Edits to a minibinder against a bacterial GNAT acetyltransferase domain protein

The target was a bacterial acetyltransferase (GNAT) domain-containing protein.

Target sequence: MPTLHFEQIQALKLPLIKRFYKQHYPAAKPKSDELIIAAYQQEQIKAVVRFRTIAGSRLLTGMAVASTNRGQGIGYQLLIYCKEHIMKHMDYCFAYPHLTSFYGKGNFRILSLEQLPAELQLLLQRYQANGKDLIPMQYIEGLY

Starting binder sequence: NEEEEESEEDEERDKRRVNEAERAILDKSPEARVEYKKIKGDELDYEKLLKDGEIIERVMRLLEAAQQ

Predicted complex (target, then binder):
């Protein structure tokens, strides 16, 4: 397996990120005010994830792996990079049930709706009203 | 949600930030400006960058090299 390299993407490279999502996860719309982390392999973007600031919190969103490279542990390595270098208190994600164990490897733990900050509660409820079976989770800093 | 929203305000903000980053690099490097003109002509166009991946990659490599 060729080595992965990780980069916090600056505004200059936003067009490359938009192109990646258009190819591999078209529902996602990255924006320049998000914190965007990309994994490179052989000088090509193979995975992306974003942290979107919402009031005093951040929502981890848009985790995507290139369709031709799925199943190789790239998403897990990107999650672990973020755990070690990016994640902090008040980081949350909304996960489908089959992905809660994946995010658990990044020290996310399941929350009840009432434990979410108000703005994230409203957003989750909007997704759930649209039929998304999403479970809120929070990053737990310093578990060791 | 099934599909994230993208407003005209978001698109305009993103274009402005990309353009500002490019101009900051090009203002410091006359050599990069000459090569940039060859790649893109006299017009800086965010939408062209999004549509032509090969041109986007070539421009990004040029600007990264100039930034060093």

All structures and effects on binding described here were computed rather than measured.

Trial 1 introduced G53→Y and I56→E into the binder, and the predicted verdict was impaired binding. Both positions lay in helix 4, where G53 had grazed target R19 and I56 had rested against target P15 and L16. The variant could not be placed reliably on the target. A charge beside a nonpolar patch or a ring in place of glycine could each have been responsible. The starting design remained the running best.

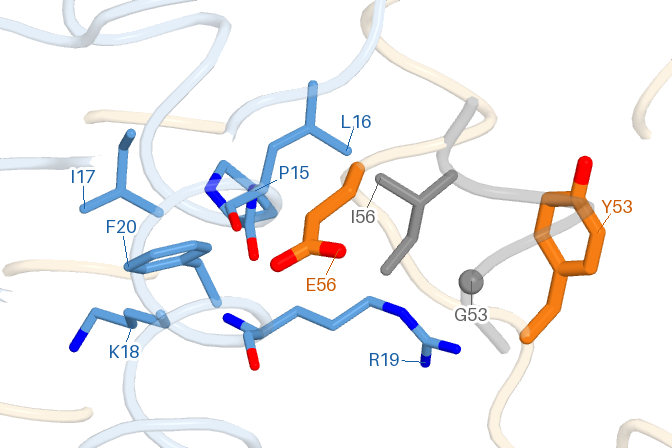
G53→Y and I56→E laid onto the earlier pose near target P15, L16 and R19, with old side chains gray, new ones orange and target residues blue. Here and below, any dashes link polar atoms that lie close in one sampled model; a bond that most other predictions lack is treated as absent in the text.

Trial 2, with R17→E and I56→L, showed a large gain in predicted affinity. In helix 1, binder R17 had contacted target S32 and D33, hydrogen bonding to the S32 backbone, whereas E17 simply lay against S32. Binder L56 kept the contacts with target P15 and L16 and added R19. Binder R13 also gained a hydrogen bond to target S32, and binder L49 met target P15. Leucine may have fitted better, or glutamate may have suited this lysine-rich face, but their effects were not separated. Both edits were carried forward.

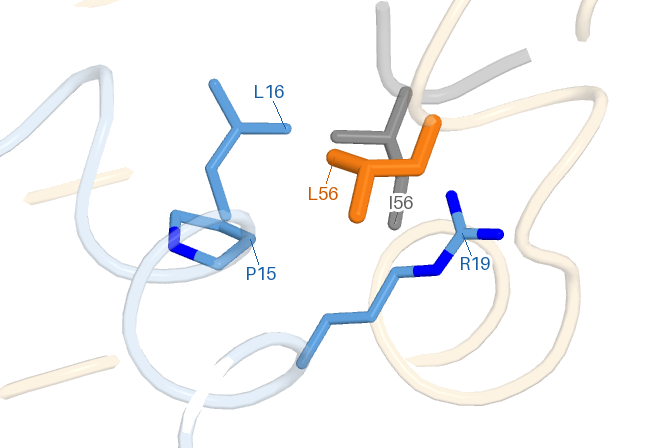
I56→L beside target P15, L16 and R19.

Relative to the running best, E4→D in trial 3 weakened the modelled association. Binder E4 had anchored the N-terminal loop through a salt bridge with target R50, hydrogen bonds to T61 and the backbones of A27 and K29, and packing against A28 and K29. D4 only brushed target K29 and Y127. The charge was unchanged, so the shorter side chain probably failed to reach the site in this arrangement of the loop. The edit was dropped.

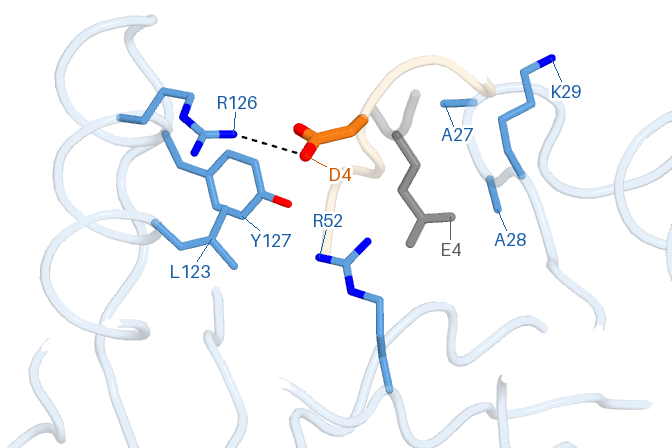
E4→D with target A27, A28, K29 and Y127.

With I25→V in trial 4, the prediction was for essentially unchanged binding. Binder I25 in helix 1 had leaned on target L12, which the smaller valine hardly reached, while binder A21 picked up target A11. The contact from position 25 therefore seemed dispensable or easily offset. The running best kept I25.

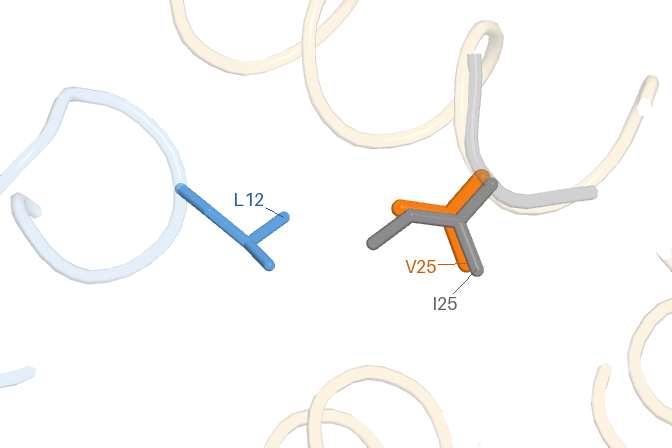
I25→V next to target L12.

Trial 5 combined E6→W with A21→I and gave a large loss in predicted affinity. Binder E6 in the loop had formed a salt bridge with target K18, and binder A21 in helix 1 had sat against target L12. No dependable pose emerged for the variant. Both edits added bulk, so crowding at either site was plausible, as was a cost from losing the charge pair. Neither was kept.

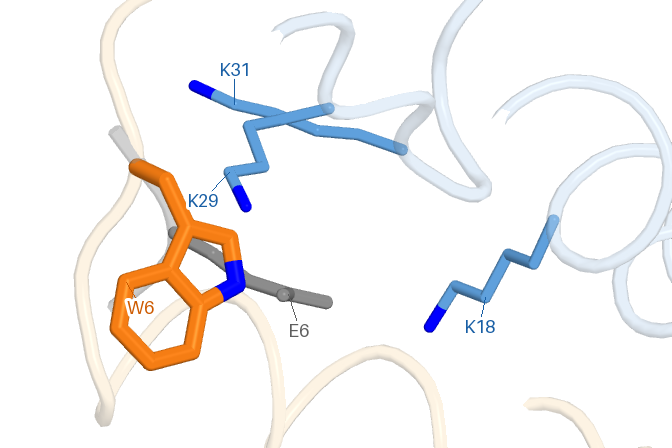
E6→W among target K18, K29 and K31.

In trial 6, M60→Y weakened the predicted association compared with the running best. Binder M60 in helix 4 had lain across target L12 and L16. Tyrosine kept L16 and hydrogen bonded to target K13, but it left L12, and binder E64 stopped packing against K13. The rigid ring apparently fitted this leucine patch less well than the flexible methionine, despite the new hydrogen bond. The edit was set aside.

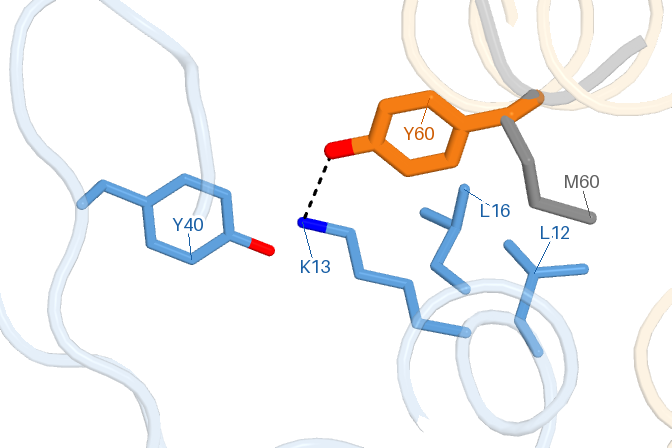
M60→Y with target L12, K13 and L16.

When E17→W was introduced in trial 7, the computed verdict was a severe impairment. Binder E17 had touched target S32, but W17 lay against target L12 and P15 and hydrogen bonded to the L12 backbone. Binder Y46 gained contacts with target P15 and K18, while binder E6 lost its salt bridge with K18 and binder R13 its packing against target D33. Such widespread changes suggested that the large ring had shifted the binder into a less favorable position. E17 stayed.

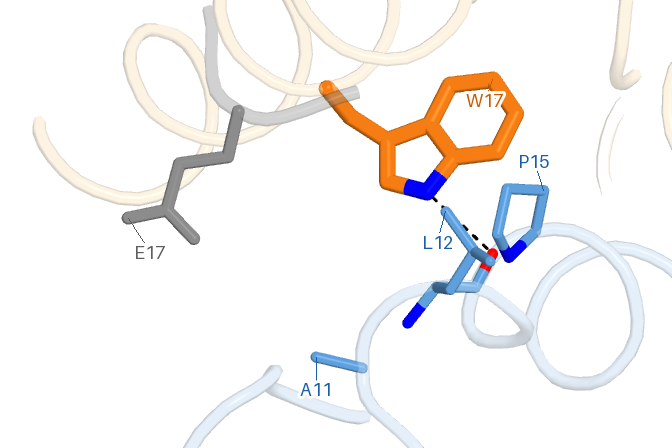
E17→W near target A11, L12 and P15, with the old binder laid onto the new pose.

The V18→L variant of trial 8 showed a steep fall in predicted affinity. Binder V18 in helix 1 had nestled against target L14 and P15, and with leucine there the complex had no trustworthy pose. Both side chains are nonpolar, but leucine is longer and branches farther from the backbone, so the site probably had strict requirements of shape. The edit was discarded.

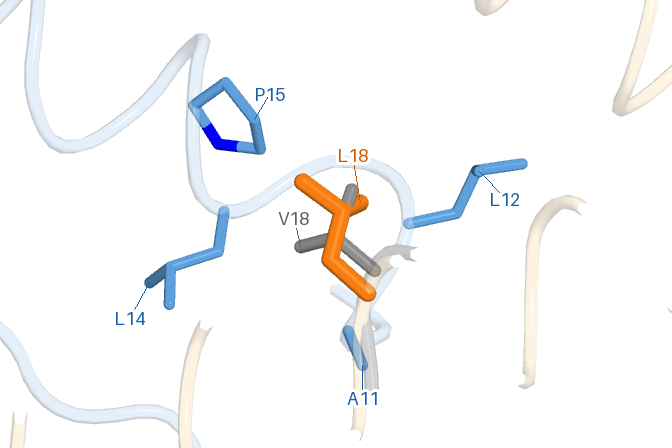
V18→L beside target A11, L12, L14 and P15.

Against the running best, G53→R in trial 9 greatly weakened the modelled association. The backbone of binder G53 had been hydrogen bonded to target R19. The variant's placement was too uncertain to show new contacts, but an arginine here would presumably have put bulk and positive charge next to the target's own arginine. Glycine was retained.

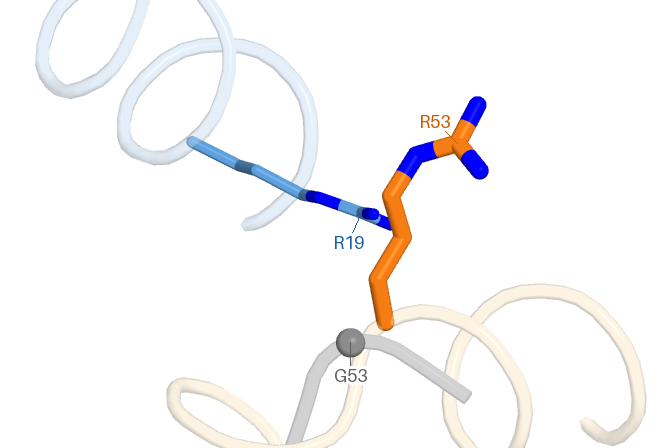
G53→R laid onto the earlier pose, next to target R19.

For N1→G in trial 10, the predicted verdict was little or no change. Binder N1, at the tip of the loop, had made hydrogen bonds with target Y25 and Y96, whereas glycine only skimmed these residues and target K132. Hydrogen bonds at an exposed, mobile chain end often contribute little, which may have been the case here. The edit was not adopted.

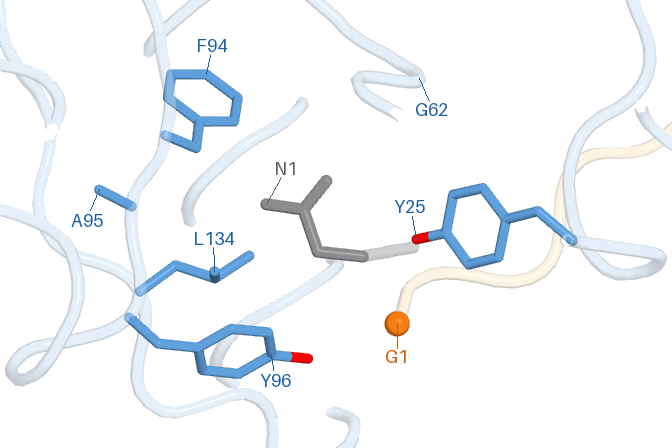
N1→G with target Y25, F94, Y96 and L134.

Trial 11 paired E4→Q with E22→I, and predicted affinity dropped sharply. Binder Q4 still hydrogen bonded to the target K29 backbone and reached R52, but it lacked glutamate's salt bridge with target R50 and its bonds to A27 and T61. Position 22 in helix 1 scarcely met target L12 before or after. The contacts pointed to the lost loop charge as the likelier cause, although the pairing left this unproven. Both edits were dropped.

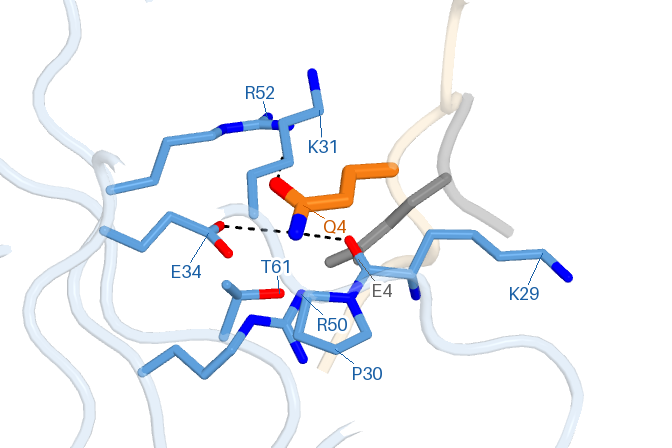
E4→Q among target K29, K31, R50, R52 and T61.

R13→L in trial 12 left the computed association far weaker than that of the running best. Binder R13 in helix 1 had formed a salt bridge with target D33 and a hydrogen bond with S32. Leucine could make neither and only grazed S32, and the backbone bond from binder E5 to target K31 disappeared too. This acidic spot on a largely basic surface seemed to call for a long, positive partner, and R13 stayed.

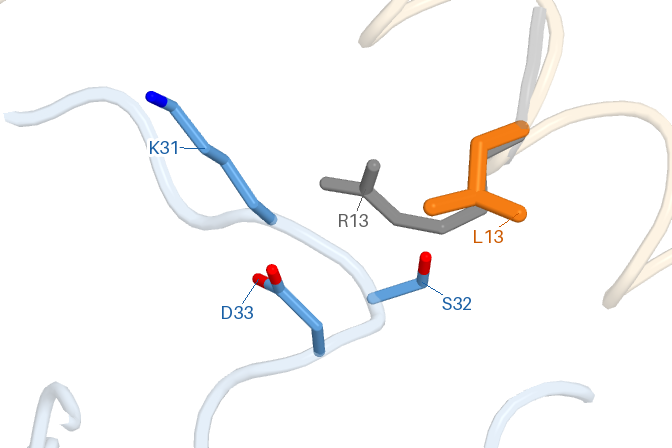
R13→L facing target K31, S32 and D33.

With E3→D and E6→L in trial 13, the prediction was improved binding. Binder E3 had merely rested on target A27. D3 took over the anchoring site from binder E4, hydrogen bonding to the backbones of target A27 and K29, packing against A28 and K29, and forming salt bridges with both R50 and R52. Binder E4 moved to a salt bridge with target R126. At position 6, leucine gave up the salt bridge with target K18 and lay along K29 and K31, whose side chains have long nonpolar stems. The shifted loop, with acids now engaging both basic sites, may explain the gain, though neither edit was tested alone. Both entered the running best.

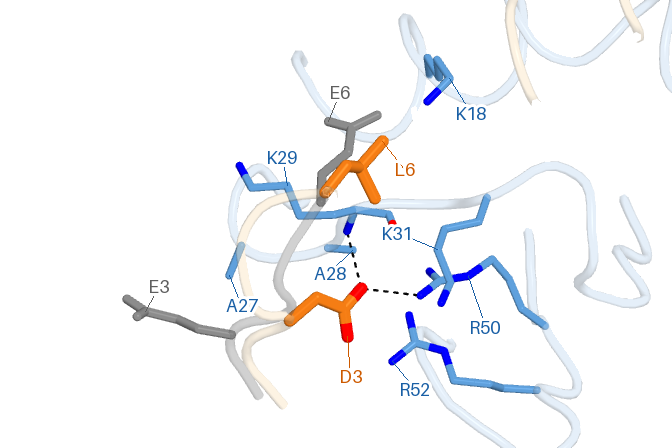
E3→D and E6→L with target K18, A27, K29, K31, R50 and R52.

Trial 14, carrying E4→K and L56→Y, showed a large loss in predicted affinity. Binder K4 put a positive charge near target R126, where glutamate had formed a salt bridge. Binder Y56 kept target P15 and L16 and bonded to the L12 backbone, but no longer reached R19. The salt bridge between binder D10 and target K31 was also lost. Charge repulsion and an oversized ring were both plausible causes, and neither edit was kept.

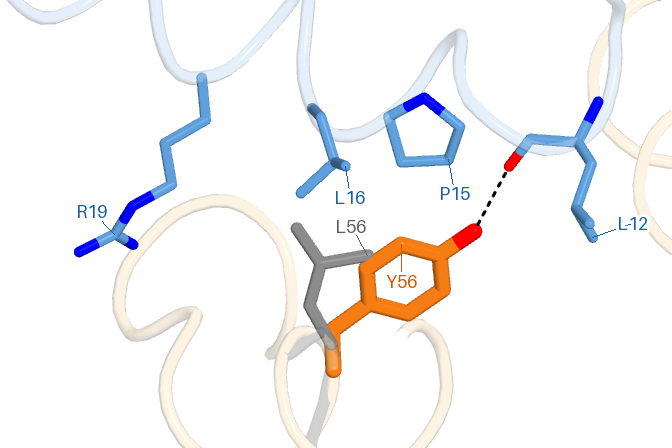
L56→Y beside target L12, P15, L16 and R19.

Relative to the running best, E4→D with V18→I in trial 15 greatly weakened the predicted association. The direct contacts did not explain this, since binder D4 still paired with target R126 and binder I18 still met target L14 and P15. Nearby, packing was lost between binder D14 and target K18 and between binder L49 and target P15, perhaps because isoleucine's extra carbon disturbed the seating of the helices. The pair was rejected.

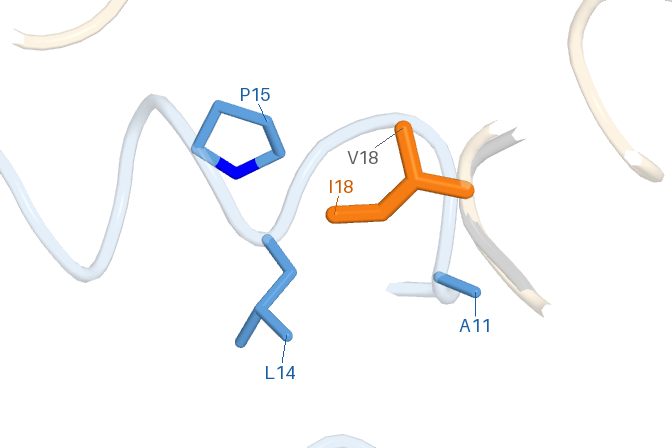
V18→I with target A11, L14 and P15.

When trial 16 introduced L6→Q and M60→Q, the computed verdict was much poorer binding. Binder Q6 kept target K31 but lost K29. Binder Q60 kept target L16 and exchanged its packing against L12 for a hydrogen bond to that residue's backbone. The loop also slipped, with binder E4 returning to target A28 and K29 and binder D3 losing its backbone bond to A27. Either polar amide may have been a poor substitute for nonpolar packing. The running best was unchanged.

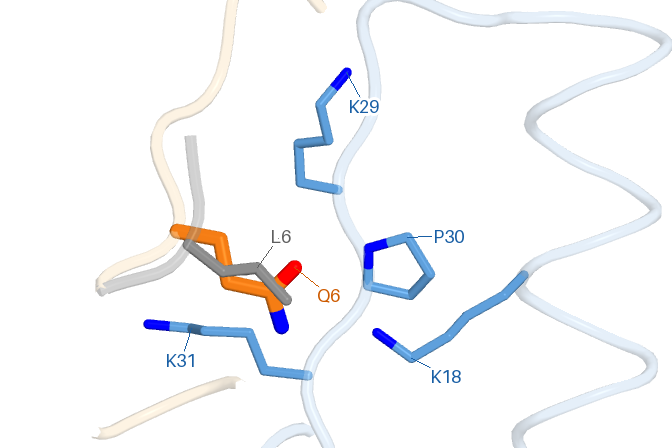
L6→Q near target K18, K29, P30 and K31.

The trial 17 variant, R13→G with L63→F, lost heavily in predicted affinity. Binder R13 had held target S32 and D33, and binder L63 in helix 4 had touched target L12. The new complex could not be modelled with confidence. Losing the arginine probably mattered, as it had in trial 12, but glycine's tendency to loosen helices or the larger phenylalanine could also have contributed. Neither edit went forward.

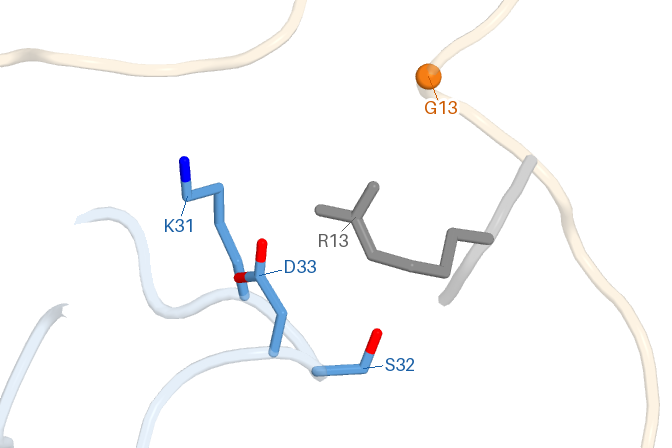
R13→G laid onto the earlier pose, by target K31, S32 and D33.

In trial 18, M60→V strengthened the modelled association over the running best. Methionine had contacted target L12 and L16, while valine sat against K13 and L16. Binder A21 gained target A11, although binder I25 lost target L12, binder L56 lost target R19, and binder E64 came near the like-charged target E7. These mixed changes offered no clear explanation. Given the tyrosine and glutamine variants, a compact nonpolar side chain may simply have suited the position. The edit was carried forward.

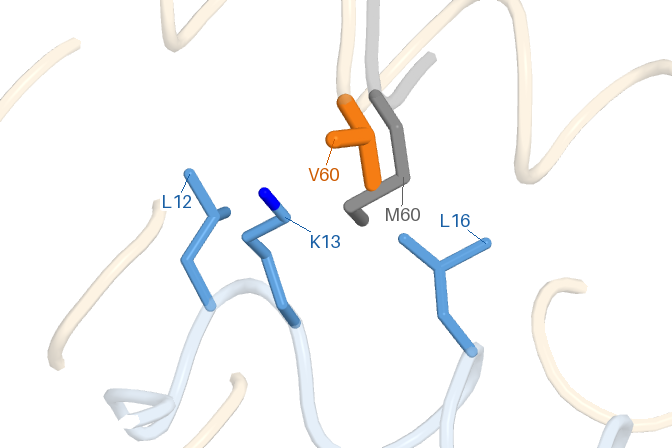
M60→V against target L12, K13 and L16.

With E4→D and L6→Y in trial 19, the predicted verdict was a large impairment. Binder D4 left target R126 for K29, R50 and R52, the site occupied by binder D3, which lost its backbone bond to target A27. Binder Y6 kept target K29 and K31 and added a hydrogen bond to K18, while binder N1 and E2 lost packing contacts. The pair seemed to undo the loop arrangement from trial 13 and was not kept.

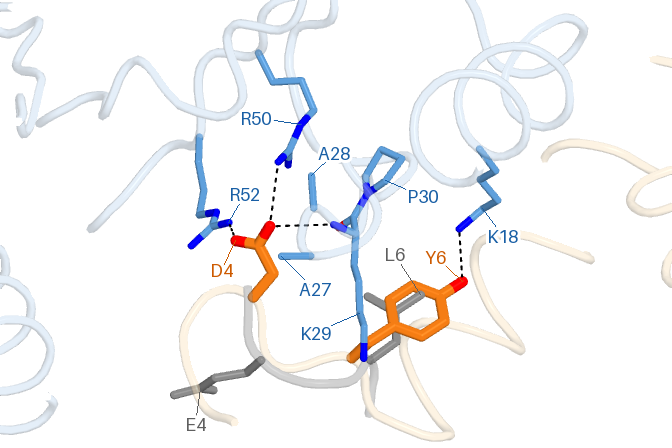
E4→D and L6→Y with target K18, A27, K29, R50 and R52.

The best design overall came from trial 18 and carried E3→D, E6→L, R17→E, I56→L and M60→V. It was predicted to bind far better than the starting design, and its interface was modelled with confidence.

Final binder sequence: NEDEELSEEDEERDKREVNEAERAILDKSPEARVEYKKIKGDELDYEKLLKDGEILERVVRLLEAAQQ

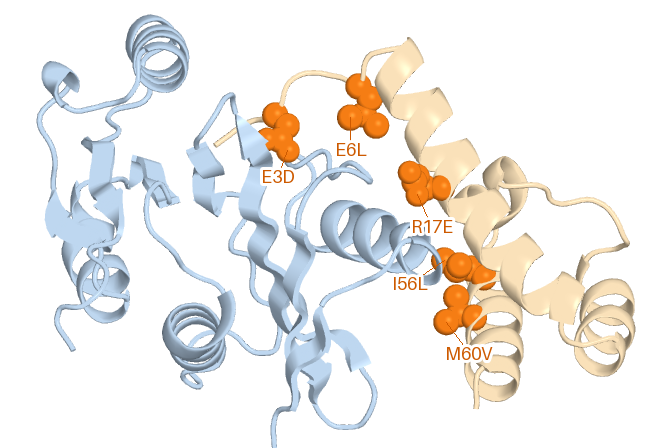
The whole final complex, with the target pale blue, the binder pale orange and side chains that differ from the start as orange spheres.

Against this target, the predictions favored an acidic N-terminal loop on the binder, with D3 at target R50, R52 and the backbone of A27 and K29, E4 at target R126, and nonpolar L6 along target K29 and K31. In helix 1 they favored positive R13 opposite target D33 and small V18 against target L14 and P15, with E17 beside target S32. Binder D10 and D14 formed salt bridges with target K31 and K18 respectively, but were never edited. Over the nonpolar patch of target L12, P15 and L16, the favored design used small or medium aliphatic side chains, namely A21, L49, L50, L56, V60 and L63.

The predictions argued against aromatic rings at binder positions 17 and 60, a larger side chain at 18, arginine in place of G53, and removal of R13. Variants that shortened, neutralized or reversed the acid at position 4 all fared worse, though most carried a second edit. The evidence against aromatic or polar replacements for L6 and L56 came only from paired edits and was less certain. Binder positions 1 and 25 accepted smaller residues with little predicted effect.